A nanobody against a hemerythrin-like protein: design review

Target, a hemerythrin-like domain-containing protein from unclassified Thermoplasmatales (possibly one domain of it): MEEPISAEHSELMTLLYTAEQESHDNSGVIKEVASVFSGHADREEETLVPVLGFMKEWFSGSKQVDVSFLKAKANEFRLEVGTMINEHAQILKLFDEMSTGGEKDACLLSNLRKFMKRHSVIEEYYFYPMATYACKIIDGL

Starting nanobody (VHH): QVQLVESGGGLVQVGGSLRLSCVVSGSISSGNIMGWYRQAPGKRREMVADILSNGITKYAGSVKGRFTISRDNAKKTSYLQMNNVKPEDTGVYYCRLWSNGLYWGQGTQVTVSS

This is the structural model for those sequences.
């Protein structure tokens, strides 16, 4: 569950760094997207990923859970989720600022925006609600 | 099991140089990001440098021009060459691997003395 999130973060960071280097017209805006997304991904790796990882252990019947660690991560997730949603909006707004007419990699940038949007929607509609539910279970531990 | 081990930290005088190394053990994806992060007392951990498996590098503005990240893919090792160090470079330096998961080293202390 949590492993695909980390893999998607690594892939998106790689694509953003590559696009920043290759772009002539949008390098500055891409750099800003990469900066916002890096902080966003770090936040998720430190909060969302551990909380969702608990769900994997809970459903598998494993007893290797650190309750105090999970309670701390659940509290952190609840504090940070609003910021993470705002970061999705900020990133997509930055993509809207990019020039589309003169950029040699216009197809790459359009595909990257689509990937980022899909990533954001899946998190807001599925992963963040699942993590919120997981936090309630963790509270009762 | 993926493990990251830093080495090369220590005491260095202002204006001096230091080289950090991070060796990765275990199975990792071929497309990955190795990086160095640092944390001063009472501050958040901050990015210092990242390097992609294809050699593309990124630096924090505060270290650009003074620090150089490099990697040896065959040895699964990243290096941070720290030149012209300043007192604000003092902190615990962590290597980071972003692969199929996010992995951190235990950290190595760098102390810049005047």
């Amino acid at each position: 569950m949590e492993e695909p999130i980390s893999a998607e973060h690594s892939e998106l960071m790689t694509l953003l760094y590559t696009a920043e280097q290759e772009s002539h017209d949008n390098s500055g805006v891409i750099k800003e997207v990469a900066s916002v997304f890096s902080g966003h991904a770090d936040r998720e790796e430190e909060t969302l990923v551990p909380v969702l990882g608990f769900m994997k252990e809970w459903f598998s019947g494993s007893k290797q859970v650190d309750v105090s660690f999970l309670k701390a991560k659940a509290n952190e997730f609840r504090l940070e989720v609003g910021t993470m949603i705002n970061e999705h909006a900020q990133i997509l707004k930055l993509f809207d600022e990019m020039s589309t007419g003169g950029e040699k990699d216009a197809c790459l940038l359009s595909n990257l925006r689509k990937f980022m949007k899909r990533h954001s929607v899946i998190e807001e509609y599925y992963f963040y609600p699942m993590a919120t539910y997981a936090c309630k279970i963790i509270d009762g531990l | 099991q993926v493990q990251l081990v830093e080495s090369g930290g220590g005491l260095v005088q202002v204006g001096g140089s230091l080289r950090l190394s991070c060796v990765v053990s275990g199975s990792i994806s071929s497309g990955n990001i190795m990086g160095w992060y640092r944390q001063a007392p009472g501050k958040r951990r901050e990015m210092v440098a990242d390097i992609l498996s294809n050699g593309i590098t990124k630096y924090a503005g505060s270290v650009k021009g003074r620090f150089t990240i490099s990697r040896d893919n065959a040895k699964k090792t990243s290096y941070l060459q720290m030149n012209n160090v300043k007192p604000e470079d003092t902190g615990v330096y962590y290597c980071r691997l972003w692969s199929n998961g996010l992995y951190w080293g235990q950290g190595t202390q760098v102390t810049v003395s005047s």

The site lay on a mostly helical face of the target. In the starting design, CDR2 covered the patch around target Y17: L52 packed on T14 and Y17, I56 lay against T18 and Q21, D50 hydrogen-bonded to Y17, and K58 touched that ring while forming a salt bridge with E20. I33 in CDR1 rested on target M13. From CDR3, W98 sat among target H9, S10, M13 and A41, R96 paired with D42, and L102 leaned on E45.

All structures and binding outcomes here are computer predictions, not measurements. Residues are numbered sequentially along each chain, not by an antibody scheme. Each step was compared with the parent, meaning the best design up to that point.

Step 1, L52F, gave a poorer predicted binder. The phenylalanine packed on target T14 and Y17 as the leucine had, but the surrounding contacts shifted. Binder G31 and S99 gained backbone hydrogen bonds to target S10, and N54 bonded to T18. Meanwhile I33 left M13, D50 lost its bond to Y17, and W98 lost its backbone bond to S10. The larger ring may have nudged the nanobody into a less favorable seat.

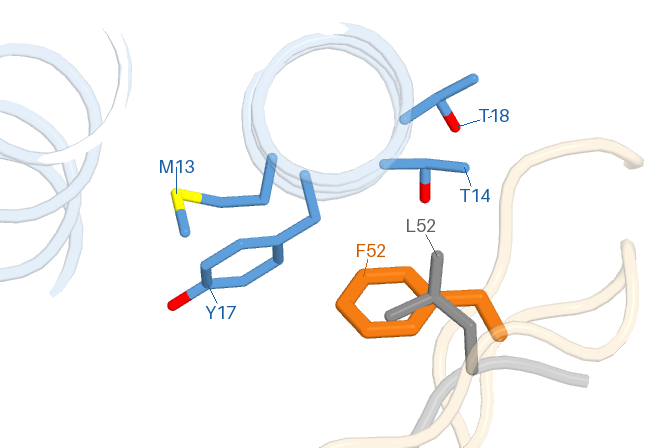
L52F beside target M13, T14, Y17 and T18, with the old side chain in gray, the new one in orange and target residues in blue. In every panel, a dashed line is a polar contact in that particular model; the discussion ignores those that don't recur across predictions.

Step 2, I56T, was predicted to impair binding. Isoleucine had reached both T18 and Q21 on the target, whereas threonine reached only Q21. Threonine keeps the branched shape but is smaller and more polar, so the lost nonpolar packing on T18 was the likely cost.

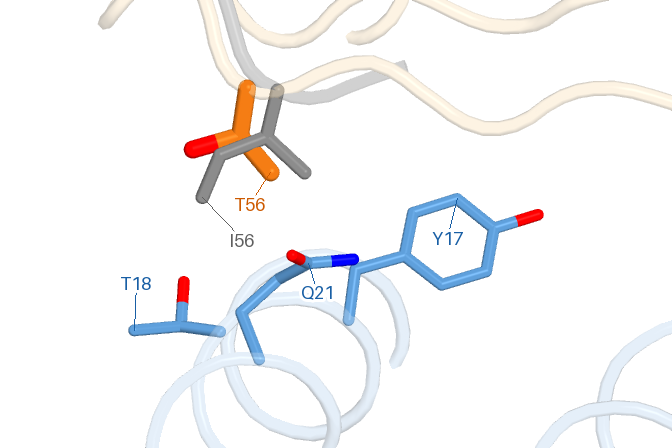
I56T with target Y17, T18 and Q21.

In step 3, L52A/I56L/N100F was predicted to destabilize the complex severely. The variant had no reliable pose from which to read contacts. Alanine removed most of the side chain that had covered target T14 and Y17, leucine changed the shape presented to T18 and Q21, and phenylalanine added bulk in CDR3 where N100 had only grazed E3, S6 and A7. The damage could not be assigned to any one mutation.

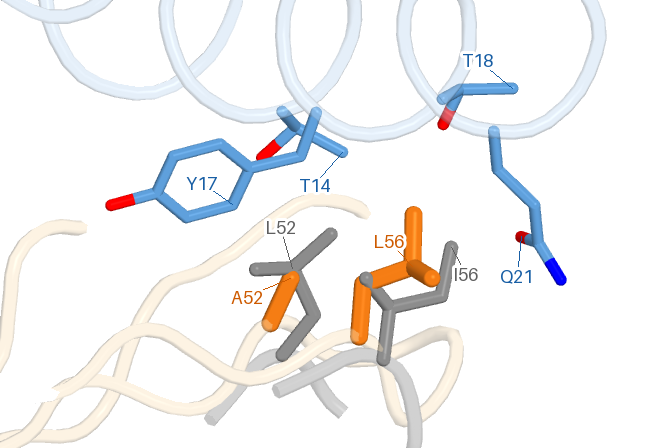
I56L and L52A with target T14, Y17, T18 and Q21.

Step 4, W98I, produced a far poorer predicted binder, which could not be placed on the target with confidence. The tryptophan had packed on target H9, S10, M13 and A41, hydrogen-bonded to E45, and bonded through the backbone to S10. Isoleucine is hydrophobic too, but has neither the broad flat surface of an indole nor its NH donor, which probably left this part of the site poorly filled.

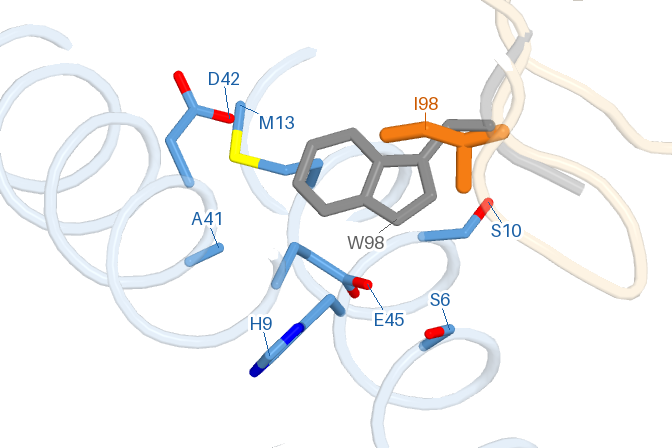
W98I laid onto the parent's pose, with target S6, H9, S10, M13, A41, D42 and E45.

I56F, in step 5, was predicted to weaken binding. No dependable pose emerged, so it was unclear what became of the packing on target T18 and Q21. Taken with the threonine result, it suggested that this CDR2 position suited a medium-sized aliphatic side chain better than a small polar one or an aromatic ring.

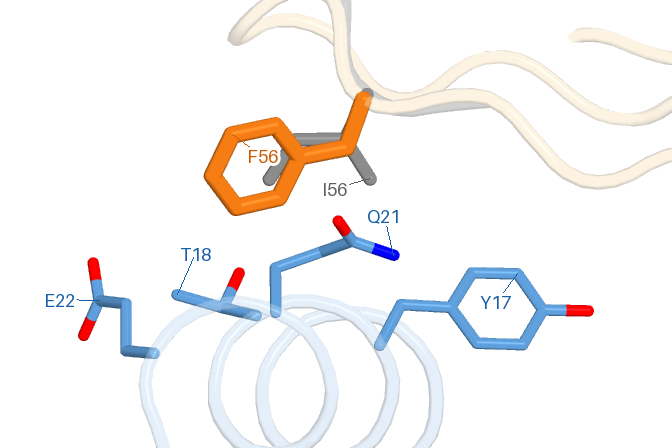
I56F with target Y17, T18, Q21 and E22.

Step 6, L102R, was predicted to improve binding. Leucine at this CDR3 position had only packed on target E45. Arginine kept that contact, added packing on D42 and formed a salt bridge with it, while binder R96 gave up its own bridge to D42. A long side chain with a positive tip plausibly suited this acidic patch, since its stem could pack while its end paired with a carboxylate. The L102R variant became the parent.

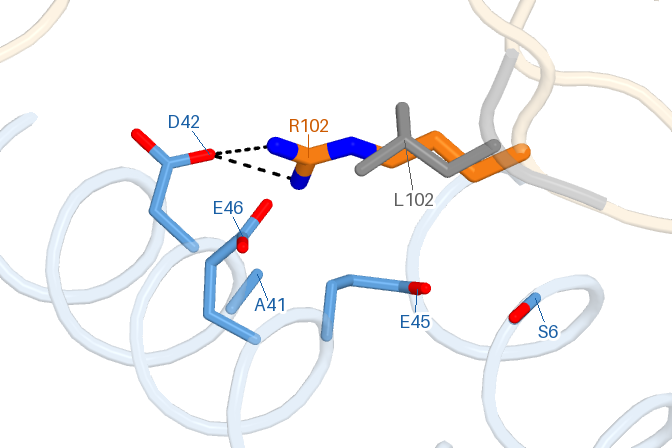
L102R with target S6, A41, D42, E45 and E46.

With W98F in step 7, the design was a poorer predicted binder. Phenylalanine packed on target H9, S10 and E45, but no longer reached M13 or A41, and the hydrogen bonds to S10 and E45 disappeared. Unlike isoleucine, it supported a defined pose. An aromatic ring therefore seemed to do part of the job, with the full indole needed to span the site.

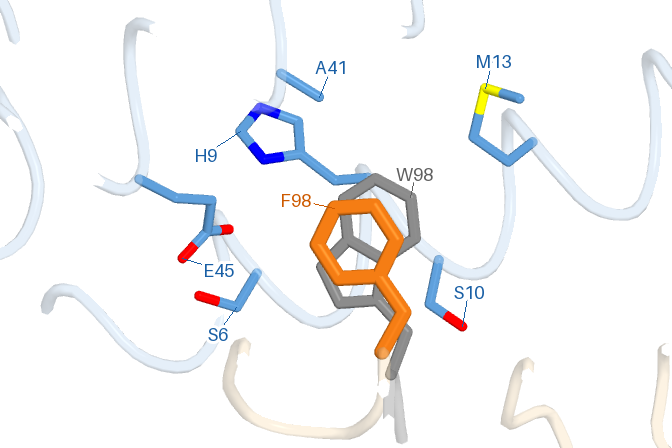
W98F with target S6, H9, S10, M13, A41 and E45.

Step 8, K58G, left predicted binding essentially unchanged. The salt bridge to target E20 vanished and glycine made only glancing contact with Y17, although binder I56 now packed on that ring. Elsewhere, I33 left M13, W98 lost its bonds to S10 and E45, and framework R44 came near the like-charged target R43. The lysine's bridge was apparently dispensable, perhaps because exposed ion pairs gain little over contact with water. The parent stayed as it was.

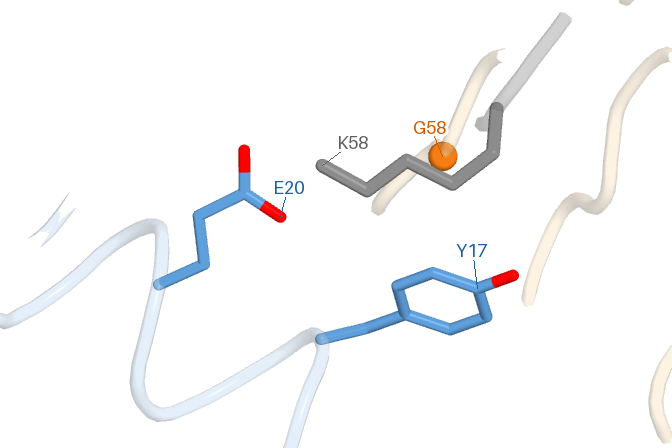
K58G with target Y17 and E20.

Step 9, K58R, was predicted to destabilize the complex. Arginine packed on target Y17 and hydrogen-bonded to it but did not bridge to E20, and binder W98 lost its bond to E45. Glycine had shed both of those interactions without penalty, so the contacts did not explain this result. The bulkier head group may have been harder to accommodate in CDR2.

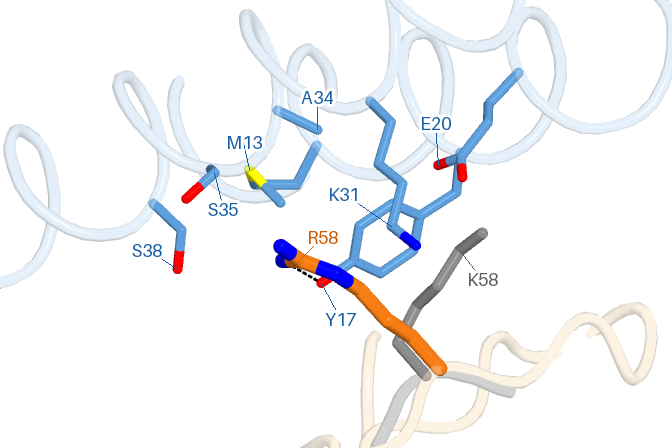
K58R with target M13, Y17, E20, K31, A34, S35 and S38.

R102I, in step 10, was predicted to impair binding sharply. Isoleucine still packed on target E45 but lost both the packing and the salt bridge with D42, and the bond from binder W98 to E45 also went. This supported the view that the acidic patch favored reach and positive charge over hydrophobic contact alone.

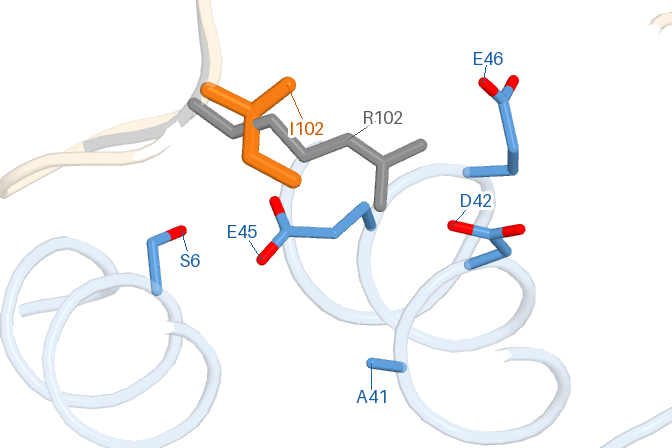
R102I with target S6, A41, D42, E45 and E46.

Step 11, S53D/K58G/L97R, yielded a better predicted binder. Neither position 53 in CDR2 nor position 97 in CDR3 made lasting contact with the target, before or after. Most changes repeated those of K58G alone: the E20 bridge went, I56 gained Y17, I33 left M13, R44 approached target R43, and W98 lost its bonds to S10 and E45. This time, W98 also gained hydrogen bonding to target S6. Since K58G alone had been neutral, the gain presumably involved S53D, L97R or the combination, perhaps through loop conformation. All three were carried into the new parent.

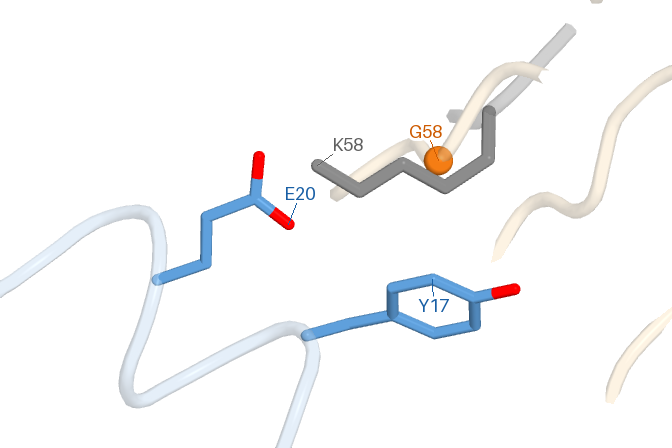
K58G, one of the mutations in this step, with target Y17 and E20.

In step 12, I33N/I56L/W98R gave a much poorer predicted binder, with no trustworthy pose. In the parent, I33 had packed on target S10, I56 on Y17, T18 and Q21, and W98 on H9, S10, M13 and A41 while bonding to S6. The variant put polar or charged groups at two of those packing positions and reshaped the third. Losing the tryptophan was a plausible cause given the earlier substitutions there, but this step did not isolate it.

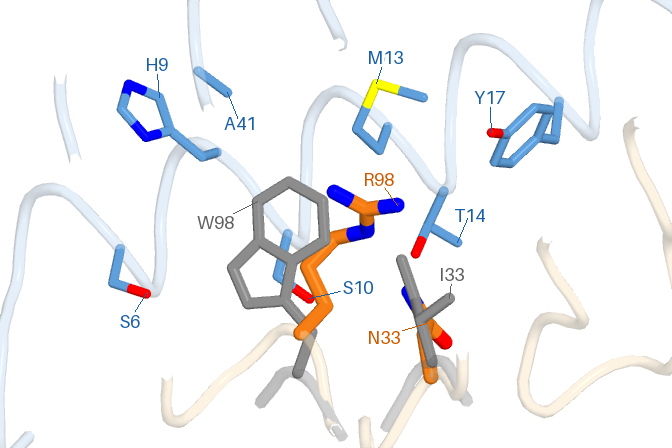
W98R and I33N laid onto the parent's pose, with target S6, H9, S10, M13, T14, Y17 and A41.

Step 13, R102H, was predicted to reduce binding. Histidine packed on target E45 and hydrogen-bonded to it, but lost D42. In the binder framework, R45 picked up a salt bridge to D42 and Y37 moved its hydrogen bond from D42 to target S38, while W98 lost its bonds to S6. Shorter than arginine and mostly uncharged at neutral pH, histidine seemed only a partial substitute.

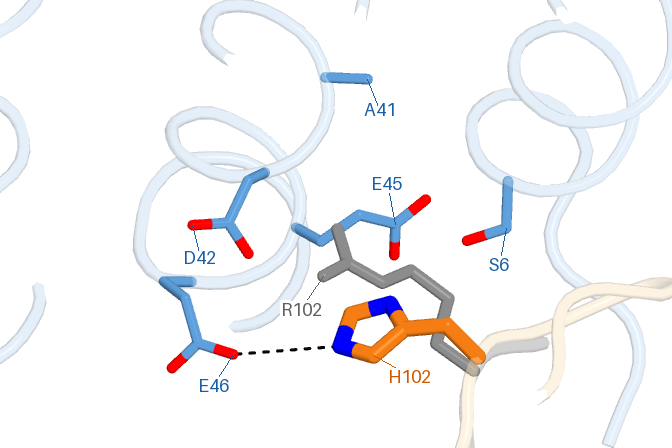
R102H with target S6, A41, D42, E45 and E46.

Step 14, Y103V, was predicted to stabilize the complex. The tyrosine, at the end of CDR3, had only brushed target E2, and valine made no persistent contact, so direct interactions did not account for the gain. Removing the ring may have let the neighboring loop settle more comfortably near the target's N-terminus. This variant became the parent.

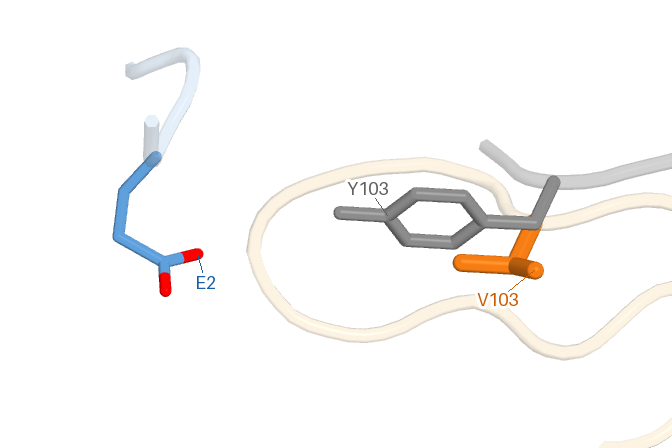
Y103V with target E2.

R102L, in step 15, made a far poorer predicted binder. In the parent, arginine formed salt bridges with both target D42 and E45, whereas the restored leucine only packed on E45. Binder W98 also lost a hydrogen bond to S6, and N100 lost its packing on E2 and its backbone-to-backbone bond with E3. The arginine thus appeared to help hold the rest of CDR3 in place as well as pairing with the acids.

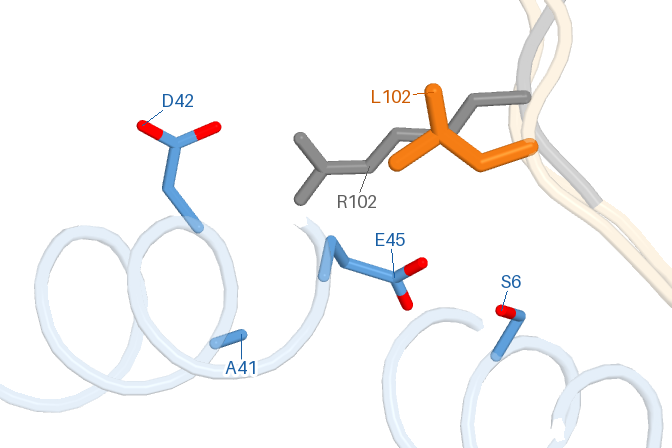
R102L with target S6, A41, D42 and E45.

The best design overall came from step 14 and carried S53D/K58G/L97R/L102R/Y103V. It was a far better predicted binder than the starting nanobody, and its interface was modelled with confidence.

Final sequence: QVQLVESGGGLVQVGGSLRLSCVVSGSISSGNIMGWYRQAPGKRREMVADILDNGITGYAGSVKGRFTISRDNAKKTSYLQMNNVKPEDTGVYYCRRWSNGRVWGQGTQVTVSS

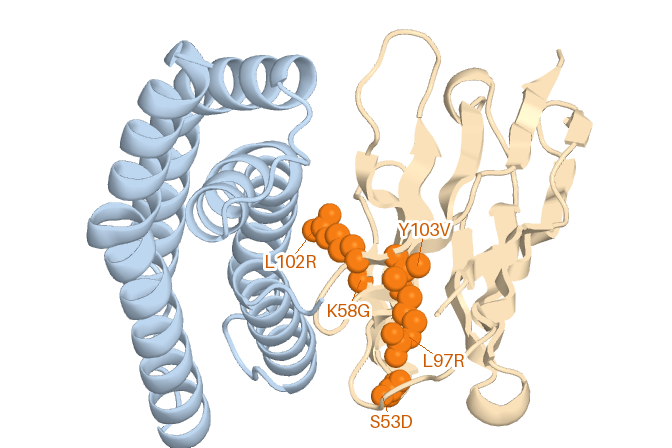
The whole final complex, with the target in pale blue, the binder in pale orange and the side chains that differ from the start as orange spheres.

For this target, the predictions favored an interface carried by CDR3 and CDR2. Binder position 98 wanted tryptophan, spread across target H9, S10, M13 and A41 and hydrogen-bonded to S6. Position 102 wanted the length and positive charge of arginine against D42 and E45. Around target T14, Y17, T18 and Q21, the preferred side chains were medium-sized and aliphatic, L52 and I56. Supporting contacts in the final model, none tested by a single mutation, came from D50 on Y17, Y37 on D42, I33 on S10, and N100 on E2 and E3.

The predictions argued against smaller side chains at 98, hydrophobic residues or histidine at 102, phenylalanine at 52 or 56, threonine at 56 and arginine at 58. Position 58 did not need its bridge to target E20, valine was preferred to tyrosine at 103, and D53 and R97 were supported only as part of a set with G58. Binder R44 and K64 ended up near the like-charged target R43 and K31, and whether relieving those pairings would help remained untested.